# Side-chain swaps in a minibinder against plant GroES

A phenylalanine, one residue from the end of the chain, offers an aromatic ring at this site on GroES, a co-chaperonin from vascular plants. The site also includes the strand leading up to it and several loops rich in aliphatic residues.

The target sequence: MASIASRFTPLLDRVLVEKLVPPAKSVGGVLLPETQKHINAGTVVAVGQGVYNTDGEIVPNLCKVGDKVLLPDWGGVEIKLEDKSYEVFRDKSILAIMSDFE

The starting minibinder, 80 residues long: SEVFRFSKALRVELRQLAPKMVRLKFRDGKSRFAVTVRARSSRFRDRMRRFLRRLQRQPGLSNAEVNYRIDRAIDRNVQQ

Backbone model:
Amino acid sequence: MASIASRFTPLLDRVLVEKLVPPAKSVGGVLLPETQKHINAGTVVAVGQGVYNTDGEIVPNLCKVGDKVLLPDWGGVEIKLEDKSYEVFRDKSILAIMSDFE
Amino acid sequence: SEVFRFSKALRVELRQLAPKMVRLKFRDGKSRFAVTVRARSSRFRDRMRRFLRRLQRQPGLSNAEVNYRIDRAIDRNVQQ
């Protein structure tokens, strides 16, 4: 699939998340044998620049492209493209972020 | 920070970054990743620490089962 990041740029504190299709395995060791339960998760595919603070400086979003994230049960804006489901969330609404580190 | 060892290959480091922000760093063989949690309560780190201690004492869990239980514990506690 072509990268949606080249076609969709979230503004400010928004992040675009590709919703999880219940998989048999996940990359990164979070393996859930019977993961058909209602887990609201996804992969960040695009991020905005962040928000201005009271000093006028940009505070970058915590999420980065490629991060796996735990999502709240509601509050996102759904976007469907072909056979894939995406949702836009505020960065602050993301409950947890799984990321690579050095 | 505090490190919990679950097997020869699996270690988890628990670190408080801010009163309501906690990072768990996973090392599972060659795999390395971190989960940064934006918790509702400043008690999240202590709750996870107690859970990890209990989990360490359970025999016979595969690395996958340990990772699964940690993931569920994060989900259970993140909004408490």

All structures and binding effects here come from computation, not experiment. Each step makes one or two swaps in the binder and is compared with the reference, the best design so far.

## Step 1: D71L

With D71L, the binder far outperforms the start in silico. The start cannot be placed reliably on the target, whereas the variant docks with this helix 2 leucine against target I39. An aliphatic patch presumably suits leucine better than a carboxylate, which is costly to strip of water. This becomes the reference.

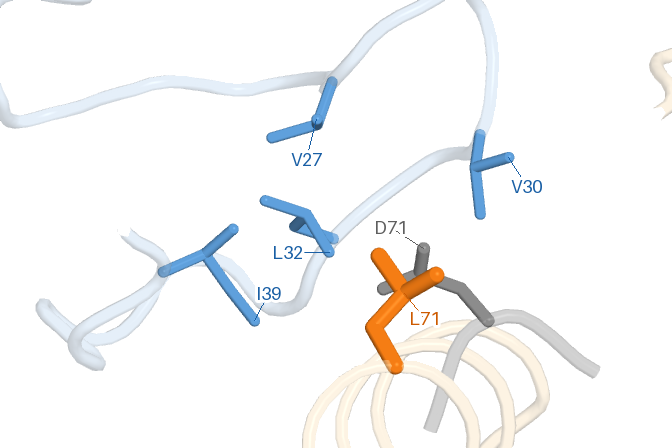
D71L with target V27, V30, L32 and I39, showing the old side chain in gray, the new in orange and the target residues in blue. In every panel, a dashed line is a polar contact in that particular model; the text counts only contacts that most of the models share.

## Step 2: M21L

M21L is predicted to be tolerated, with no real gain. Neither side chain at this strand 3 position keeps steady contact with the target, which may be why the conservative swap matters so little. Methionine stays.

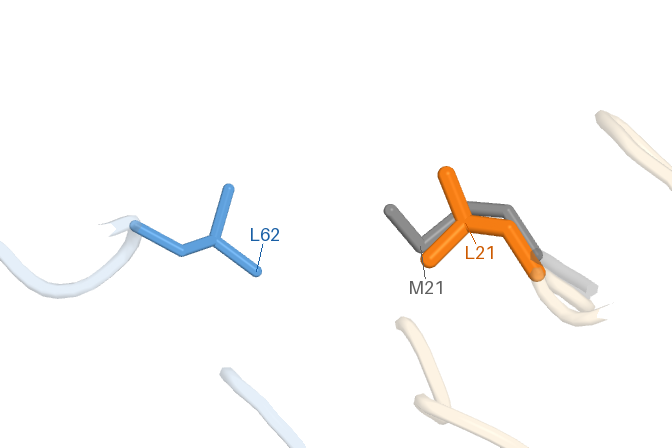
M21L, shown with target L62.

## Step 3: D28E

D28E badly underperforms the reference in silico. The strand 3 aspartate only grazes target L31, yet adding one methylene, with the same charge, leaves no reliable docking. The contacts do not explain so large an effect, and the swap is dropped.

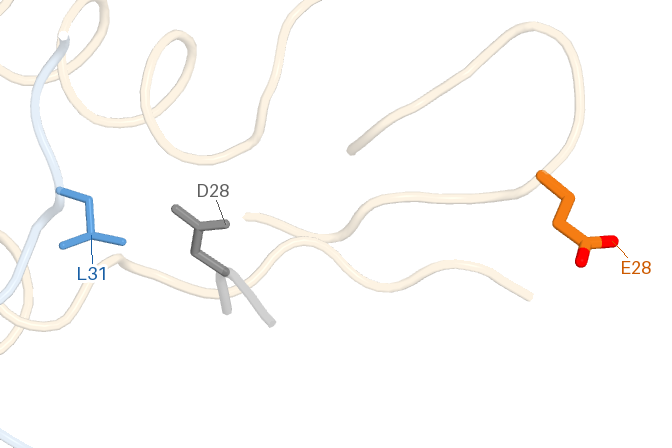
D28E near target L31, with the variant overlaid on the reference pose.

## Step 4: R27K and D75G

Together, R27K and D75G are predicted to be severely damaging. In the reference, binder R27 lies against target F101, and binder D75 touches target L95 while sitting near the like-charged target D73. The variant has no dependable placement. Glycine removes the repulsion but gives up packing and may loosen helix 2, though the lysine could also be responsible. Neither is kept.

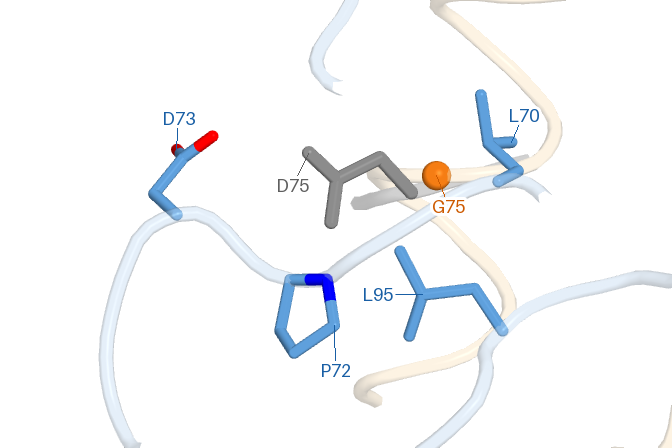
D75G with target L70, P72, D73 and L95.

## Step 5: N67D and Y68R

The pair N67D and Y68R underperforms by a wide margin in silico and is discarded. Binder position 67 still meets target V30 but loses its hydrogen bond to the target L31 backbone, plausibly because aspartate lacks the amide donor. The tyrosine rests on target P33, K37 and I39, while arginine merely brushes V30 and T35. The binder shifts, and its A64 leaves target L32 and P33. New contacts elsewhere apparently fail to compensate.

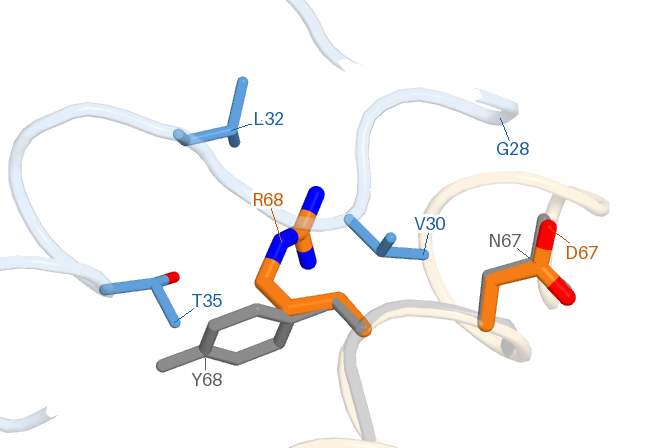
Y68R and N67D with target G28, V30, L32 and T35, the old binder overlaid on the new pose.

## Step 6: K25S and D28F

Combining K25S with D28F is strongly damaging in the prediction. The binder's lysine lies on target F101 and its aspartate skims target L31, but the variant finds no convincing pose. Step 3 suggests that position 28 is sensitive, although shortening residue 25 may also cost packing. The reference stands.

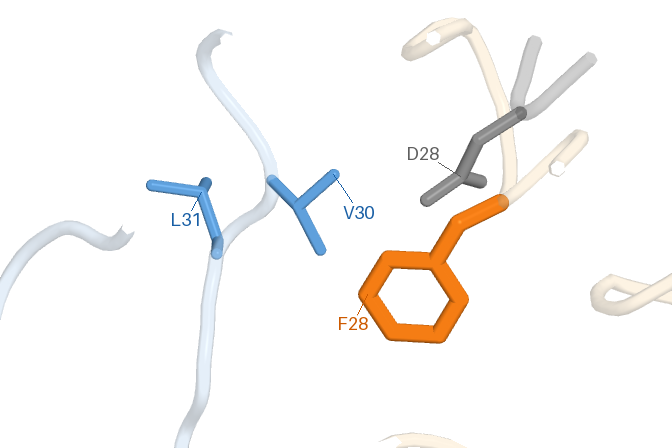
D28F with target V30 and L31.

## Step 7: F26I and R72N

F26I with R72N greatly underperforms in silico, and both are set aside. Binder F26 contacts target V30, while binder R72 leans on target I39 and forms a salt bridge with D73. A short, neutral asparagine cannot make that bridge, but without a trustworthy model of the variant, either swap could be the cause.

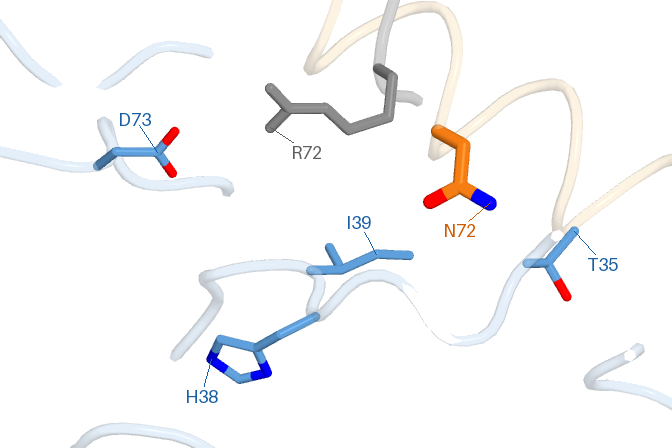
R72N with target T35, H38, I39 and D73.

## Step 8: F33L and D75Q

F33L and D75Q are predicted to be advantageous together, and both enter the reference. On strand 4, leucine keeps the contact with target G28 and trades G29 and D100 for the hydrophobic V30 and M98. On helix 2, glutamine removes the negative charge near target D73, retains L95, reaches L70 and hydrogen-bonds to the backbone of target L71. Binder S31 also gains a hydrogen bond to the target G29 backbone. Both swaps make chemical sense, but their contributions cannot be separated.

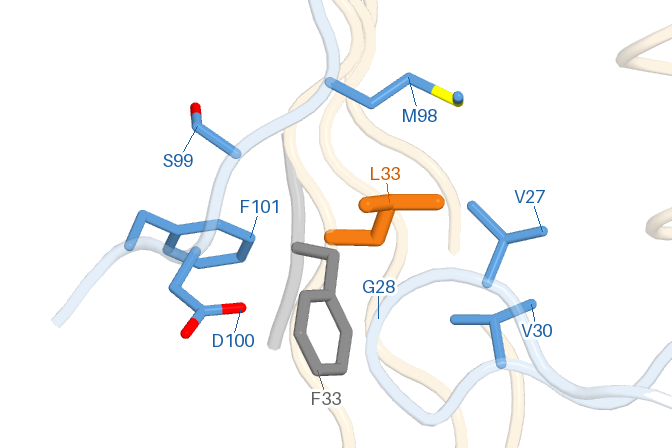
F33L among target V27, G28, V30 and M98 through F101.

## Step 9: A34R and T36I

A34R plus T36I is predicted to be highly damaging. Binder A34 and T36 form backbone hydrogen bonds with target S99 and I97, pairing strand 4 with the target's strand. The variant cannot be docked with confidence, perhaps because the new side chains crowd that pairing, and it is not kept.

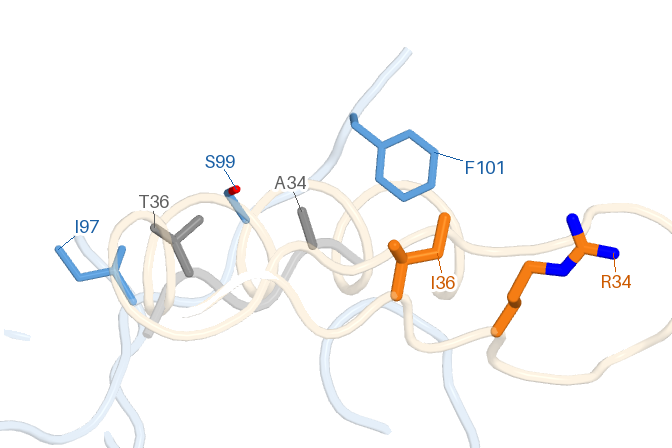
A34R and T36I with target I97, S99 and F101, overlaid on the reference pose.

## Step 10: A34L and A64E

Carrying A34L and A64E, the binder underperforms heavily in silico. Its A34 sits against target F101, and its A64 against target L31, L32 and P33. With both enlarged, no clear pose emerges. Either site might be short of room, and this pair alone cannot say which. Both alanines remain.

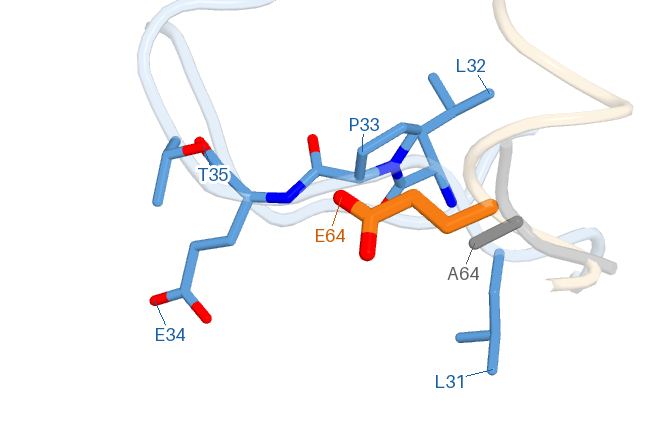
A64E beside target L31 through T35, overlaid on the reference pose.

## Step 11: F26I and I74M

F26I, now with I74M, underperforms in silico and is dropped. Isoleucine at binder position 26 sits more firmly on target V30, but methionine at 74 only brushes target L70, where the original side chain packs. Binder R38 also loses its backbone pairing with target L95. These losses may outweigh the gains, which include a contact between binder L71 and target V27.

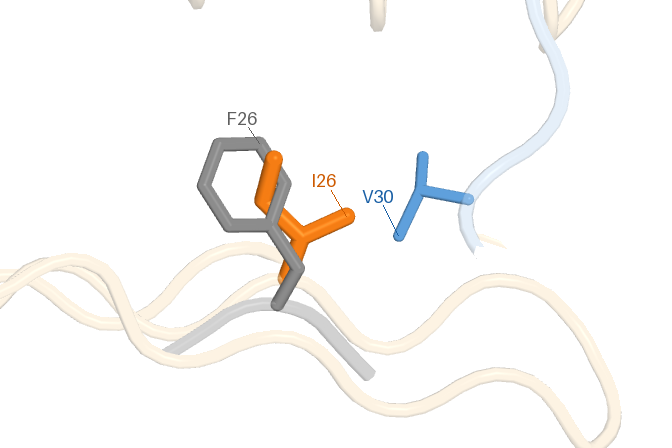
F26I with target V30.

## Step 12: A34Q and V78A

The prediction for A34Q with V78A is very damaging, so the reference is unchanged. Binder A34 pairs with target S99 and touches F101, binder V78 meets target L95, and the variant has no reliable placement. Every larger residue tried at 34 has accompanied a steep loss, suggesting a tight space, though none is tested alone.

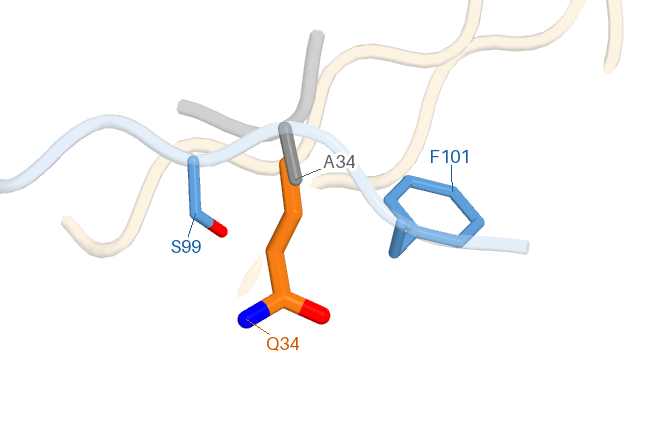
A34Q with target S99 and F101.

## Step 13: K25F

K25F roughly matches the reference in silico. The ring lies on target F101 as the lysine does, while binder R38 loses its backbone bond to target L95. Lysine's methylenes may already supply enough nonpolar surface, and it stays.

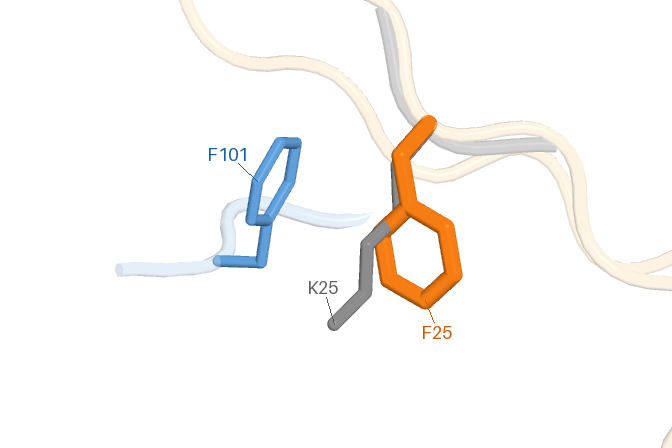
K25F with target F101.

## Step 14: A64E

On its own, A64E is predicted to be tolerated, without a gain to carry forward. Glutamate keeps alanine's contacts with target L31, L32 and P33, so there appears to be room. That points to A34L as the likelier problem in step 10.

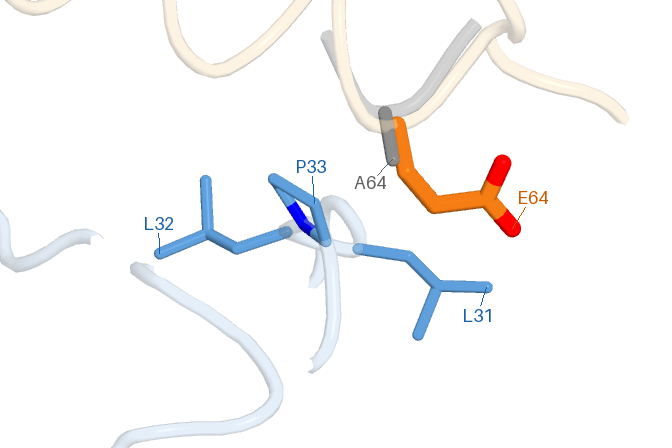
A64E with target L31, L32 and P33.

## Step 15: R32I and R38L

R32I and R38L together underperform sharply in silico. Binder residue 32 leaves target F101 for glancing contacts with G28, S99 and D100, and binder K25 and R27 come off the ring too. Leucine at binder position 38 keeps target L62 but loses the K92 contact, the salt bridge and hydrogen bond to D91, and the backbone pairing with L95. Both ends of strand 4 seem to loosen, and the arginines stay.

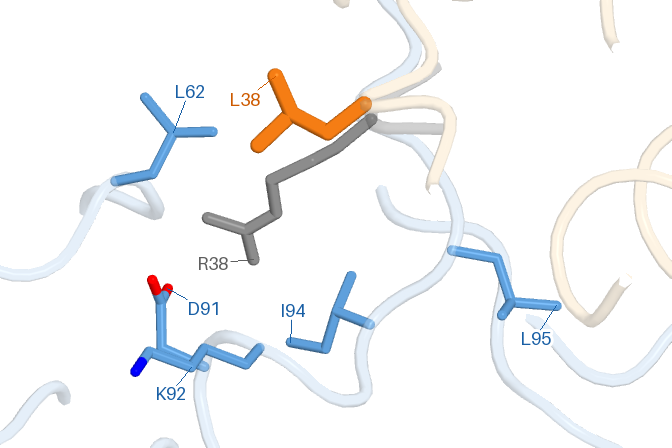
R38L with target L62, D91, K92, I94 and L95.

## Step 16: S31R and V78A

S31R with V78A outperforms the reference in silico and replaces it. Arginine preserves the hydrogen bond to the target G29 backbone and is long enough to lie against target L31. Alanine still reaches target L95, and binder L71 picks up target V27. The added loop packing may explain the gain, though neither swap is isolated. A34Q now looks the likelier cause of the loss in step 12.

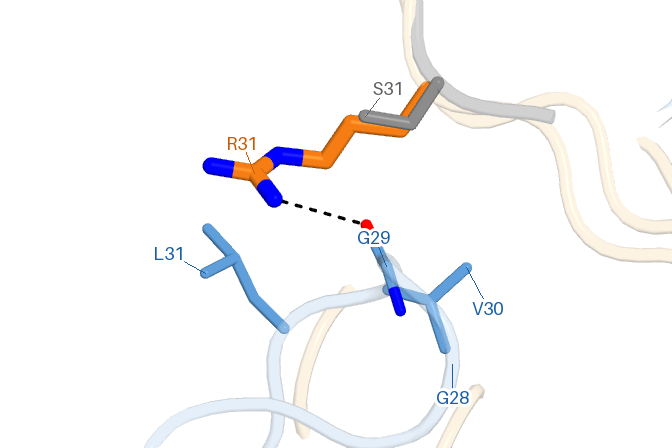
S31R with target G28, G29, V30 and L31.

## Step 17: K25Y and V35K

K25Y and V35K are jointly predicted to be severely damaging, and neither is retained. Tyrosine holds no steady target contact, binder R27 loses target F101, and binder R31 releases target G29 and L31. Lysine at 35 still touches target M98, but its charge may suit that hydrophobic neighbor less well than valine does.

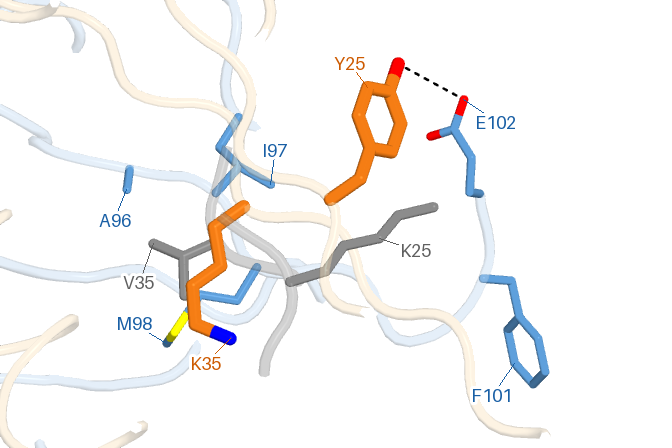
V35K and K25Y with target A96, I97, M98, F101 and E102.

## Step 18: R38K

R38K comes out level with the reference in silico, so arginine stays. Lysine keeps the backbone pairing with target L95 while giving up the contacts with L62, K92 and D91. The salt bridge therefore looks dispensable, and the loss in step 15 more likely reflects the broken pairing or the changes around target F101.

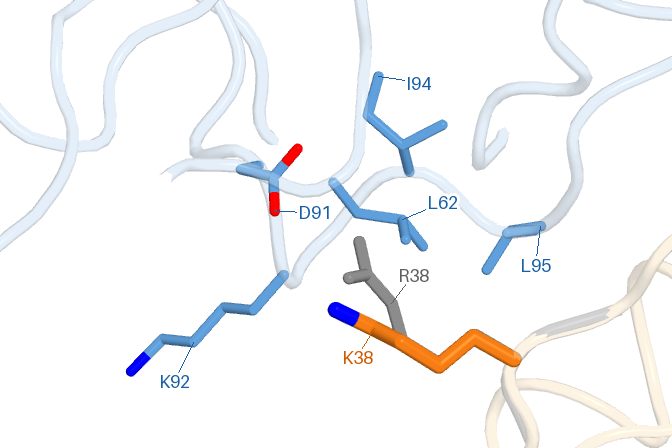
R38K with target L62, D91, K92, I94 and L95.

## Step 19: Q79M

Q79M is tolerated in the prediction, with essentially no change. Methionine preserves the helix 2 contacts with target P72 and L95 and adds W74, but the extra nonpolar contact brings no evident benefit. Glutamine is retained.

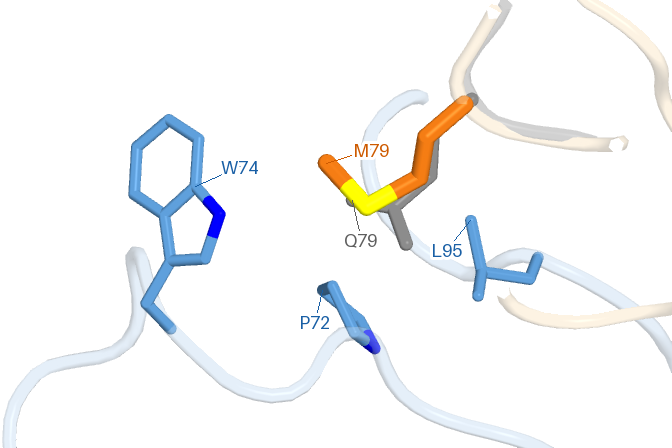
Q79M with target P72, W74 and L95.

## The resulting design

The best design is the reference from step 16, carrying S31R, F33L, D71L, D75Q and V78A. It far outperforms the start in silico, and its interface is modelled with confidence.

Its sequence: SEVFRFSKALRVELRQLAPKMVRLKFRDGKRRLAVTVRARSSRFRDRMRRFLRRLQRQPGLSNAEVNYRILRAIQRNAQQ

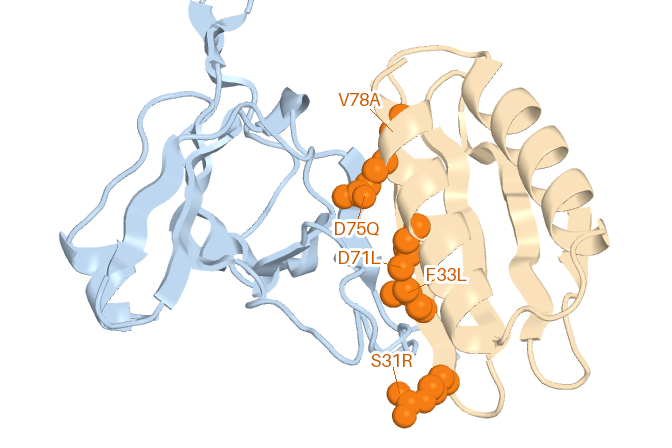
The final complex, with the target in pale blue, the binder in pale orange and side chains that differ from the start as orange spheres.

## What this target wants from a binder

The predictions favor a binder strand paired with the target's C-terminal strand, through backbone bonds from binder positions 34, 36 and 38 to target S99, I97 and L95. Along the binder strand, they favor alanine at 34, aliphatic residues at 33 and 35 against target M98, and either arginine or lysine at 38. Long side chains at binder positions 25, 27 and 32 gather around target F101, and an arginine at 31 reaches target L31.

On helix 2, the clearest predicted preference is for leucine over aspartate at 71, facing target V27 and I39. The favored helix also has neutral amides at 67 and 75 to bond with the target backbone, tyrosine at 68 across target P33, K37 and I39, arginine at 72 opposite target D73, and isoleucine at 74 on target L70. These preferences rest on paired swaps and are less certain. Binder positions 21, 64 and 79 each accept the alternative tried, and alanine suffices at 78.

The models argue against aspartate at binder position 71 and probably at 75, against bulk at 34, and against changes that pull the binder off target F101. They also favor leaving binder D28 alone, even though it hardly meets the target.